# Reading an Interface on Ribosome-Binding Factor A

## The target and its site

The target is ribosome-binding factor A from an unclassified Candidatus Omnitrophota bacterium, possibly one domain of the full protein. Proteins of this family help the small ribosomal subunit mature.

Target sequence: MDRIEKVNEQMKREISHILQADLKDPRVQLSTITQVVVSRDLRHAKVSFSVLGDAKKVREAQESLNKARGYIRKLIGERINLRYTPEIDFVYDKSIEYSARIEQALEEIKNEHKEDPSNH

The site combines several helix surfaces with a strand edge. The target's L30, T32, I33, S50, V51 and L52 form one patch, and Y98, I102, A105, L106 and I109 form a greasy helical stripe. Around them lie charged residues: K12, R13, R101 and K110 are positive, E14, E108 and E112 negative.

The binder is a 72-residue minibinder with three helices.

Starting binder sequence: SSPALQLTYERMEKLKKFFEKRKVSEEEAEIMLANFYINEAEGLSPKDRKEFLERMKELYKEVMEIVKAQNQ

This is the structural model for those sequences.
């Protein structure tokens, strides 16, 4: 795994954790990080997010994430040992594939034991 | 369990404490649990993912009990 891919994974994991556990804004806490792509010079990170709901909820999440950008970047700098912490740009991800992943994940964790049809 | 799975379990405890301190709806809690599961599983081996799933089923039940009690 090359250096950029490792940084992408680290940032995705930490940003996701920050949104769920370290911020007080419900609009941010309901947002999901779907992808992080850090520039080759490590100065910028495109952070893709999704939120379930209508266009109004998307706009509210976008605005709240933008307002929290500096604080999130500060926490990233404290938690990931990078010489320079990338600037963060939050971009809405309307991929239908992600919605299906959420539904599948819920199905899996709600069931105590679920057998594969091929697994008599 | 592996070091990666141990770190994941520490994050599970932090998430559970979040739900104990903050009132959210059942739908919001389910979305947060699903997101946590997806994101943490990406960093785990297939064997660790299977163990993690069983722990997530337990966490789901615990969190939904907390959330239901808070929303009464």
């Amino acid at each position: 795994m090359d250096r950029i891919e490792k940084v992408n994974e680290q940032m995705k994991r930490e940003i996701s954790h920050i949104l769920q556990a370290d911020l007080k804004d419900p609009r941010v806490q309901l947002s999901t990080i779907t992808q992080v792509v850090v520039s080759r010079d490590l100065r910028h990170a495109k952070v893709s997010f999704s939120v379930l709901g209508d266009a109004k909820k998307v706009r509210e999440a976008q605005e709240s994430l933008n307002k929290a950008r500096g604080y999130i970047r500060k926490l990233i700098g404290e938690r990931i040992n990078l010489r320079y912490t990338p600037e963060i740009d939050f971009v809405y991800d309307k991929s239908i594939e992600y919605s299906a992943r959420i539904e599948q994940a819920l199905e899996e964790i709600k069931n105590e034991h679920k057998e594969d049809p091929s697994n008599h | 369990s592996s070091p990666a799975l141990q770190l994941t379990y520490e994050r599970m405890e932090k998430l559970k404490k979040f739900f104990e301190k903050r009132k959210v709806s059942e739908e919001e809690a389910e979305i947060m649990l699903a997101n946590f599961y997806i994101n943490e599983a990406e960093g785990l081996s297939p064997k660790d993912r299977k163990e993690f799933l069983e722990r997530m089923k337990e966490l789901y039940k615990e969190v939904m009990e907390i959330v239901k009690a808070q929303n009464q």

Structures and binding effects here are all computed, not measured, and may be wrong. Each mutant is compared with the parent sequence, the best design so far; a mutant predicted to bind better becomes the new parent.

## Helix 3 and the middle of helix 2

What is the expected binding outcome of K57R/K61H? Both binder residues sit on helix 3. K57 lies against the target's I109 and N111, while K61 forms a salt bridge with the target's E112.

Binding is probably unchanged, so the parent sequence stays. R57 still meets I109 and adds hydrogen bonds to the backbone of E108 and N111, whereas H61 only grazes E112. The gain and the loss may offset each other.

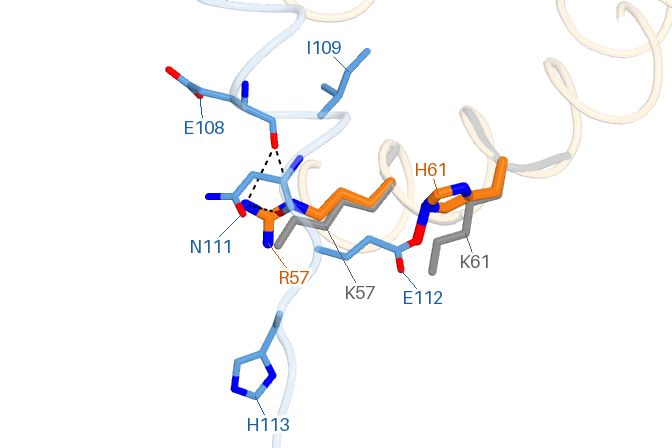
Close-up of K57R/K61H with the old binder laid onto the new pose, old side chains gray, new ones orange, and the target's E108, I109, N111, E112 and H113 blue. Each close-up shows one of several predicted models, with close polar atoms joined by dashes; the text counts only contacts that most of the models share.

Does K14D/I31F show enhanced affinity over the parent sequence? The binder's K14, on helix 1, scarcely meets the target's H17. Its I31, on helix 2, rests against the target's L52.

Yes, predicted affinity is enhanced, and both substitutions are carried forward. D14 hydrogen-bonds to H17, and its backbone bonds to Q20. F31 spreads over T32, S50, L52 and I102, probably because a larger aromatic ring covers more surface. The two changes arrive together, so neither can claim the gain alone.

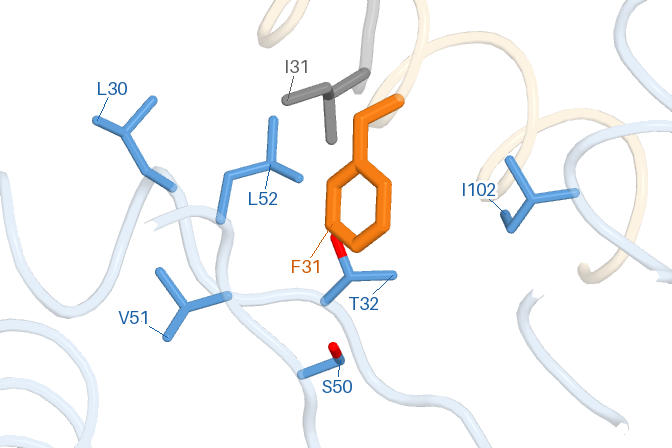
Close-up of I31F with the target's L30, T32, S50, V51, L52 and I102.

Does N39Q/K57D improve complementarity with the target? On helix 2, the binder's N39 hydrogen-bonds to the target's K12, S16 and the backbone of I33. K57 again lies along I109 and N111.

No, binding is predicted to worsen, and the parent sequence stays. The mutant cannot be placed reliably, so its new contacts are unknown. D57 would put negative charge near the target's acidic E108 and E112, a plausible problem, but N39Q may also contribute.

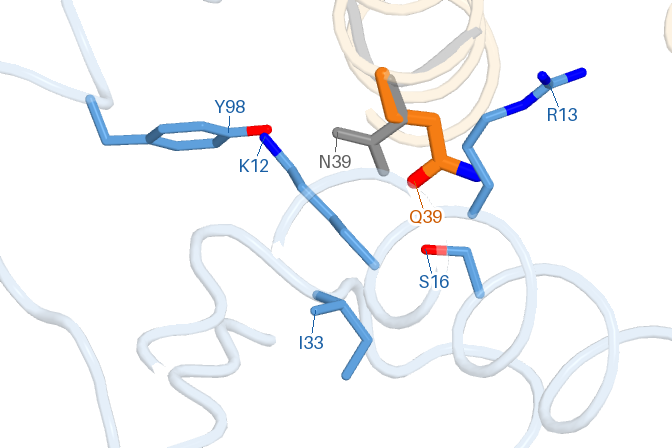
Close-up of N39Q, laid onto the earlier design's pose, with the target's K12, R13, S16, I33 and Y98.

Should R22N/K57R be considered a gain-of-binding mutant? The binder's R22, in the loop between helices 1 and 2, lies on the target's P26 and L30 and hydrogen-bonds to Q29. K57 keeps its place by I109 and N111.

No, predicted binding is neutral, and neither substitution is kept. N22 is too short to hold any steady contact, while R57 bonds to the backbone of E108 and still covers I109. The arginine may compensate for what the loop loses.

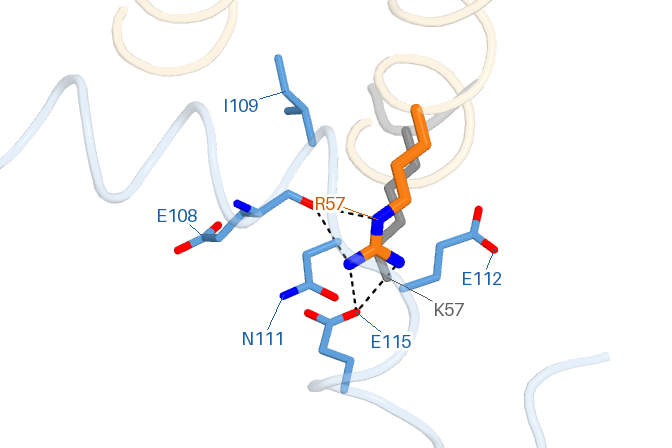
Close-up of K57R with the target's E108, I109, N111, E112 and E115.

## Helix 2 near N39, and helix 3 again

Suppose we need a binder at least as good as the parent sequence. Does G43N clear that bar? G43, on the binder's helix 2, has no steady contact with the target.

Yes, it is predicted to match the parent, though without a gain it is not adopted. N43 now rests against the target's R13, a single polar contact that probably adds little.

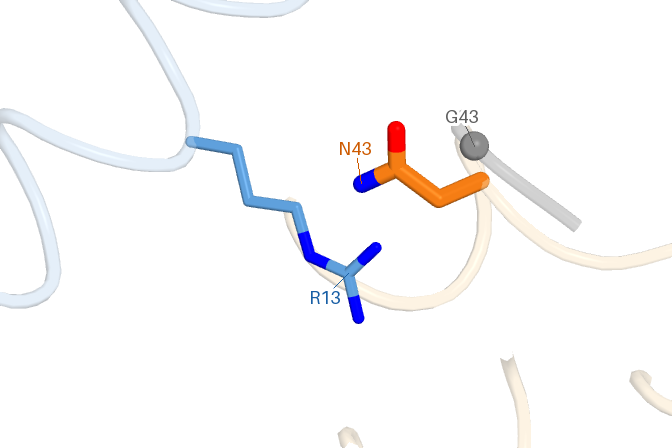
Close-up of G43N with the target's R13.

If N39E were adopted, would it be worth keeping? The binder's N39 still bonds to K12, S16 and the backbone of I33 on the target.

No, binding is predicted to decline, so N39 remains. E39 gains a salt bridge with K12 but loses the bonds to S16 and I33. Helix 1 also suffers: T8 lets go of the target's R13, and R11 of E14 and H17. One charge pair apparently does not replace the asparagine's set of bonds.

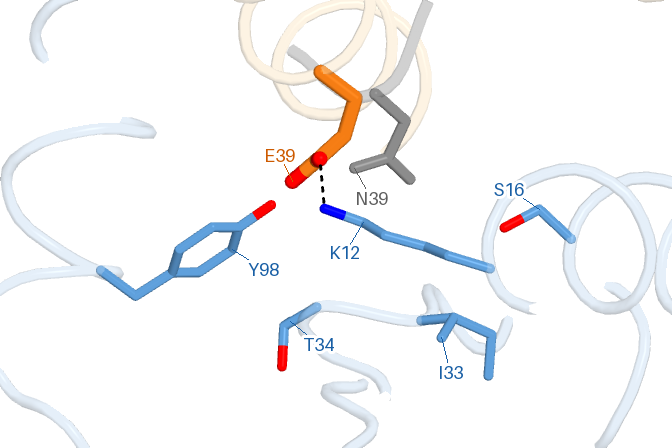
Close-up of N39E with the target's K12, S16, I33, T34 and Y98.

What is the expected outcome of F31V/N39F? Both residues are on the binder's helix 2. F31 covers the target's T32, S50, L52 and I102; N39 makes its bonds to K12, S16 and I33.

Binding is probably diminished, and the parent sequence is unchanged. No reliable placement emerges, so the contacts cannot explain why. Valine is smaller than phenylalanine, and phenylalanine cannot hydrogen-bond through its side chain as asparagine does; either change could hurt.

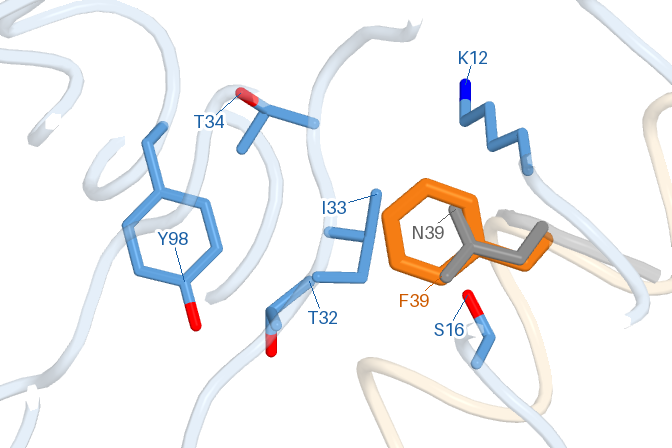
Close-up of N39F with the target's K12, S16, T32, I33, T34 and Y98.

Does K57A show enhanced affinity over the parent sequence? This substitution trims the helix 3 lysine that lies on the target's I109 and N111.

No, predicted affinity is comparable, and K57 stays. A57 touches the target's E112 instead, and the binder's L53 and E54 move against E112 too, although E54 carries the same charge. The lysine's long side chain seems dispensable here.

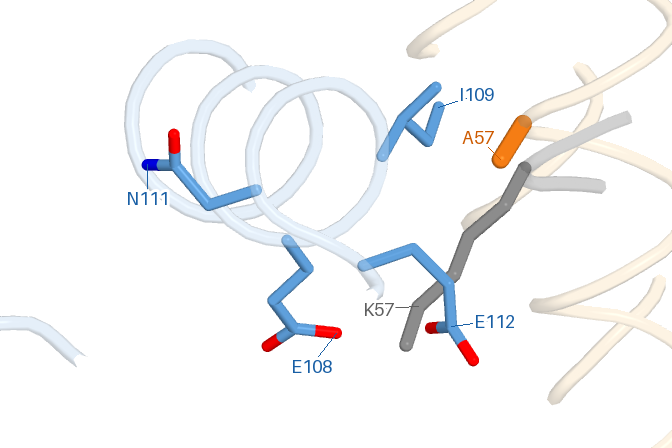
Close-up of K57A with the target's E108, I109, N111 and E112.

## Helix 1 and the start of helix 2

Does T8A/E28Q improve complementarity with the target? The binder's T8, on helix 1, hydrogen-bonds to the target's R13. E28, early in helix 2, rests against L52.

Yes, binding is predicted to improve by a large margin, and both substitutions join the parent sequence. Q28 bonds to the backbone of L30 and lies on both L30 and L52, while A8 scarcely reaches R13. An uncharged amide may suit this largely greasy patch better than a carboxylate, but the pair was never split.

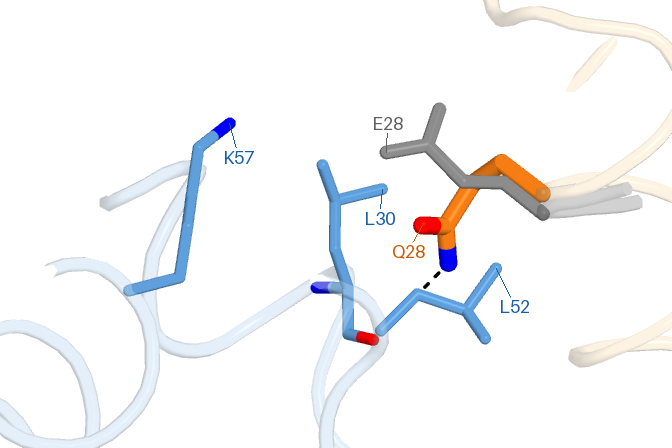
Close-up of E28Q with the target's L30, L52 and K57.

Should R11N/F18Y be considered a gain-of-binding mutant? Both residues are on the binder's helix 1. R11 forms a salt bridge with the target's E14 and covers H17, though it sits near the like-charged R13. F18 lies on Q29 and L30.

No, it is predicted to lose a great deal of binding, and it is dropped. N11 and Y18 merely graze the target, and neighboring D14 and L15 lose their contacts with Q20. Asparagine has neither the charge nor the length of arginine, which may matter, but F18Y came along with it.

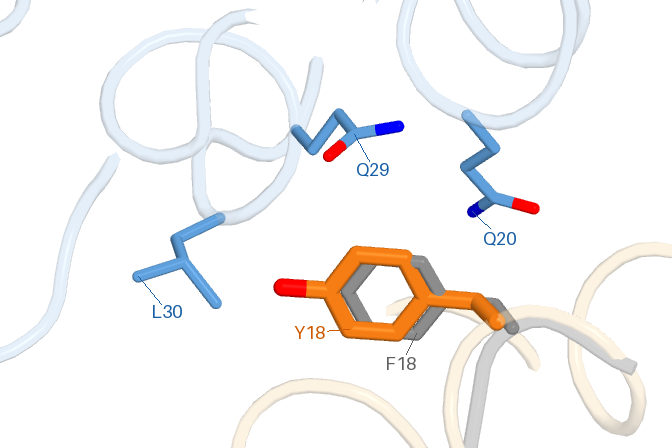
Close-up of F18Y with the target's Q20, Q29 and L30.

Suppose the bar is again the parent sequence. Does A4Q/R11N clear it? The binder's A4, near the start of helix 1, hardly reaches the target's R13. R11 pairs with E14 and covers H17.

No, it is predicted to fall far short, and the parent stays. Q4 gains nothing of note, and N11 has lost its salt bridge. On helix 2, F31 loses T32, M32 loses L30 and N39 loses S16. R11N is common to both poor helix 1 mutants, which suggests, without proving, that the arginine matters.

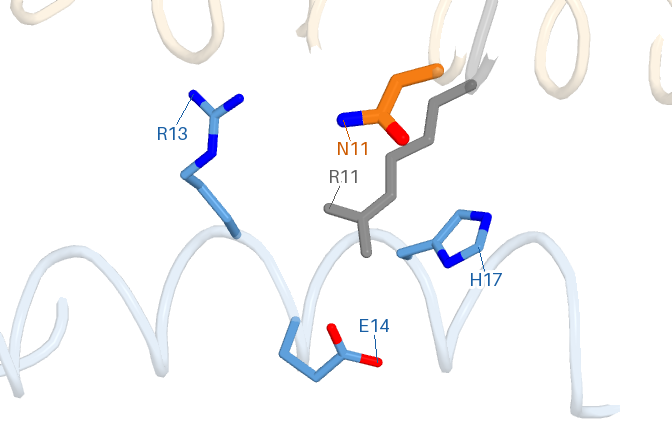
Close-up of R11N with the target's R13, E14 and H17.

## The inner face of helix 2

If A41R were adopted, would it be worth keeping? The binder's A41, on helix 2, has no steady contact with the target.

Not especially; predicted binding barely changes, and A41 remains. R41 forms a salt bridge with the target's E108 but sits close to the like-charged R101, and N35 loses Y98. Attraction and repulsion may roughly cancel.

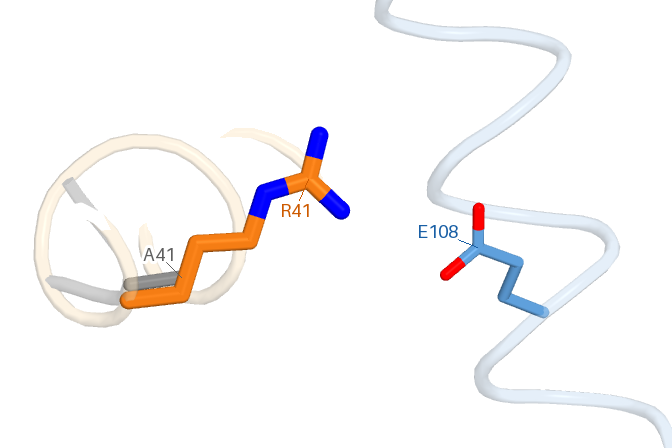
Close-up of A41R with the target's E108.

What is the expected outcome of Q28T/F31L? The binder's Q28 bonds to the backbone of the target's L30 and lies on L30 and L52. F31 covers T32, S50, V51 and L52.

Binding is probably much diminished, so neither substitution is kept. T28 makes no steady contact, L31 keeps only L52, and the whole pose shifts, costing helix 1 its bonds to E14, H17 and Q20. Two smaller side chains probably leave this patch poorly covered; their shares cannot be separated.

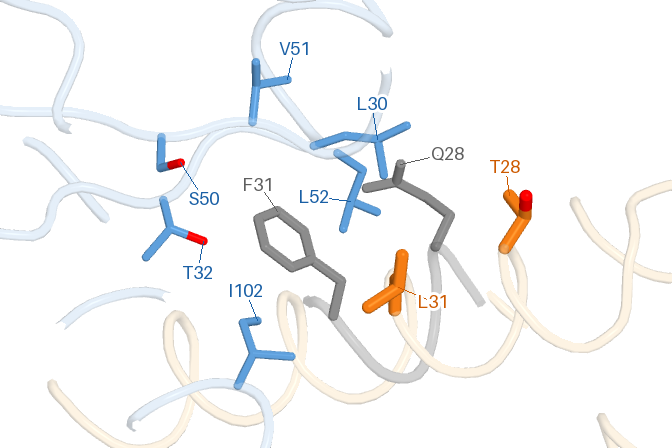
Close-up of F31L/Q28T with the target's L30, T32, S50, V51, L52 and I102.

Does N35G show enhanced affinity over the parent sequence? N35, on the binder's helix 2, hydrogen-bonds to the target's T32 and Y98 and also lies against I102.

Yes, predicted affinity is enhanced, and G35 enters the parent sequence. The contacts do not fully explain this, since glycine only grazes those three residues. One possibility is that removing the side chain makes room, as F31 now reaches I102.

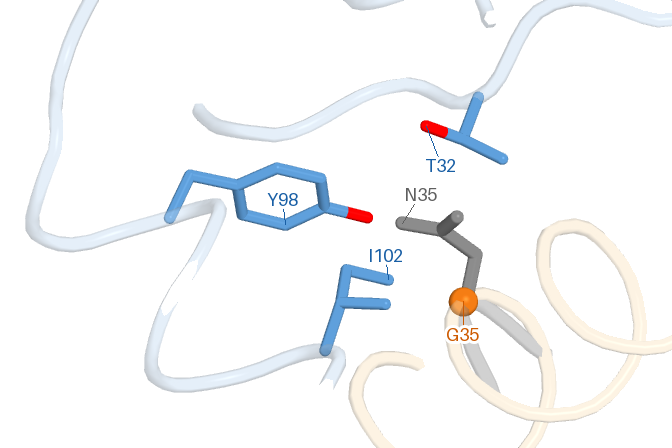
Close-up of N35G with the target's T32, Y98 and I102.

Does A34L/I38M improve complementarity with the target? Both binder residues face the greasy stripe from helix 2: A34 meets I102 and L106, and I38 meets R101, I102 and A105.

No, binding is predicted to worsen, and the parent sequence holds. L34 adds A105 and M38 adds Y98, yet F31 loses I102, E42 loses its salt bridge with R101, and D14 loses Q20. The extra bulk may crowd a surface that is already well filled.

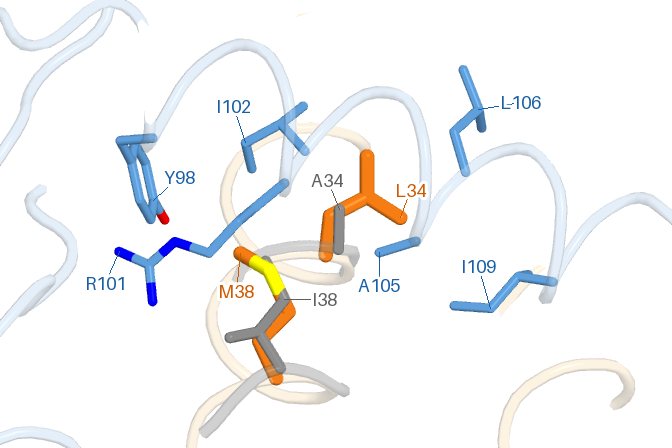
Close-up of I38M/A34L with the target's Y98, R101, I102, A105, L106 and I109.

## The loop, and the edges of helices 2 and 3

Should V24R/E27A be considered a gain-of-binding mutant? The binder's V24, in the loop, scarcely meets the target's L30. E27, at the start of helix 2, lies against L52.

No, it is predicted to lose much of its binding, and it is not carried forward. R24 does lie on L30, but A27 hardly reaches L52, F18 loses L30 and R22 loses P26. The shorter residue at 27 may be part of the cause, though V24R cannot be excluded.

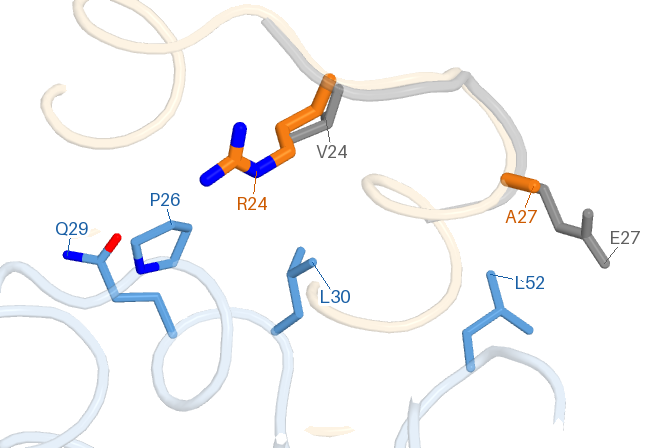
Close-up of V24R/E27A with the target's P26, Q29, L30 and L52.

Is E27D/M56R at least as good as the parent sequence? E27 rests on the target's L52, and M56, on the binder's helix 3, rests on I109.

No, it is predicted to fall far short, and both substitutions are dropped. D27 hardly reaches L52. R56 gains a salt bridge with E108 and keeps I109, but Y37 loses E108, and L53 loses both E108 and I109. A charged side chain probably fits poorly among these greasy contacts, although E27D may share the blame.

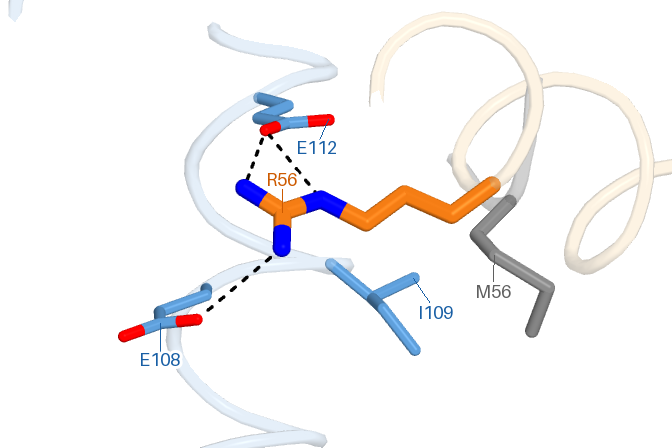
Close-up of M56R with the target's E108, I109 and E112.

## The finished design

The best design is the parent sequence as it now stands: the start plus T8A, K14D, E28Q, I31F and N35G. It is predicted to bind far better than the start.

Final binder sequence: SSPALQLAYERMEDLKKFFEKRKVSEEQAEFMLAGFYINEAEGLSPKDRKEFLERMKELYKEVMEIVKAQNQ

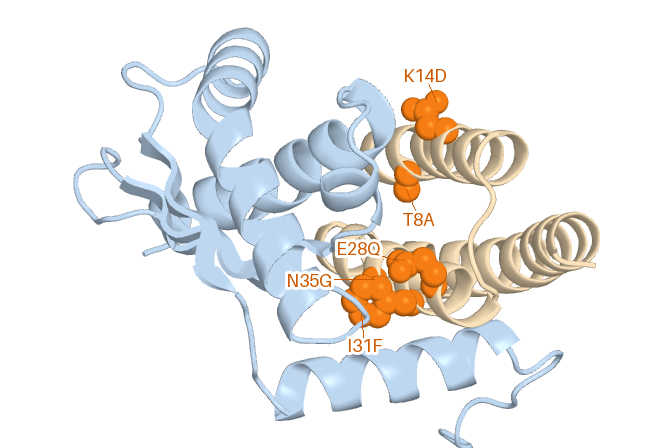
The whole final complex, with the target pale blue, the binder pale orange, and the side chains that differ from the start shown as orange spheres.

## What this target wants from a binder

The predictions favor a broad aromatic at 31, over the target's T32, S50, V51, L52 and I102, beside a glutamine at 28 that bonds to the backbone of L30. Smaller residues at 31 accompany losses, though always alongside another change. Glycine at 35 is the one gain tested by itself.

Asparagine at 39 looks well matched to K12, S16 and I33. Glutamate alone is predicted to weaken binding, and glutamine and phenylalanine appear only in poorer pairs. On helix 1, a long positive residue at 11 seems useful against E14 and H17, and D14 suits H17 and Q20, again with shared credit.

Against the greasy stripe, the predictions favor A34, I38 and M56 as they are. Added bulk at 34 and 38, or charge at 56, brings no predicted benefit in the pairs tried. E27 seems to need its full length to reach L52.

Position 57 is tolerant: alanine is predicted to be neutral, as is arginine in its pairs, while aspartate appears only in a poorer one. Positions 41 and 43 also offer little.

The broader caution is that a new contact, even a salt bridge, is not a predicted gain if its neighbors lose theirs.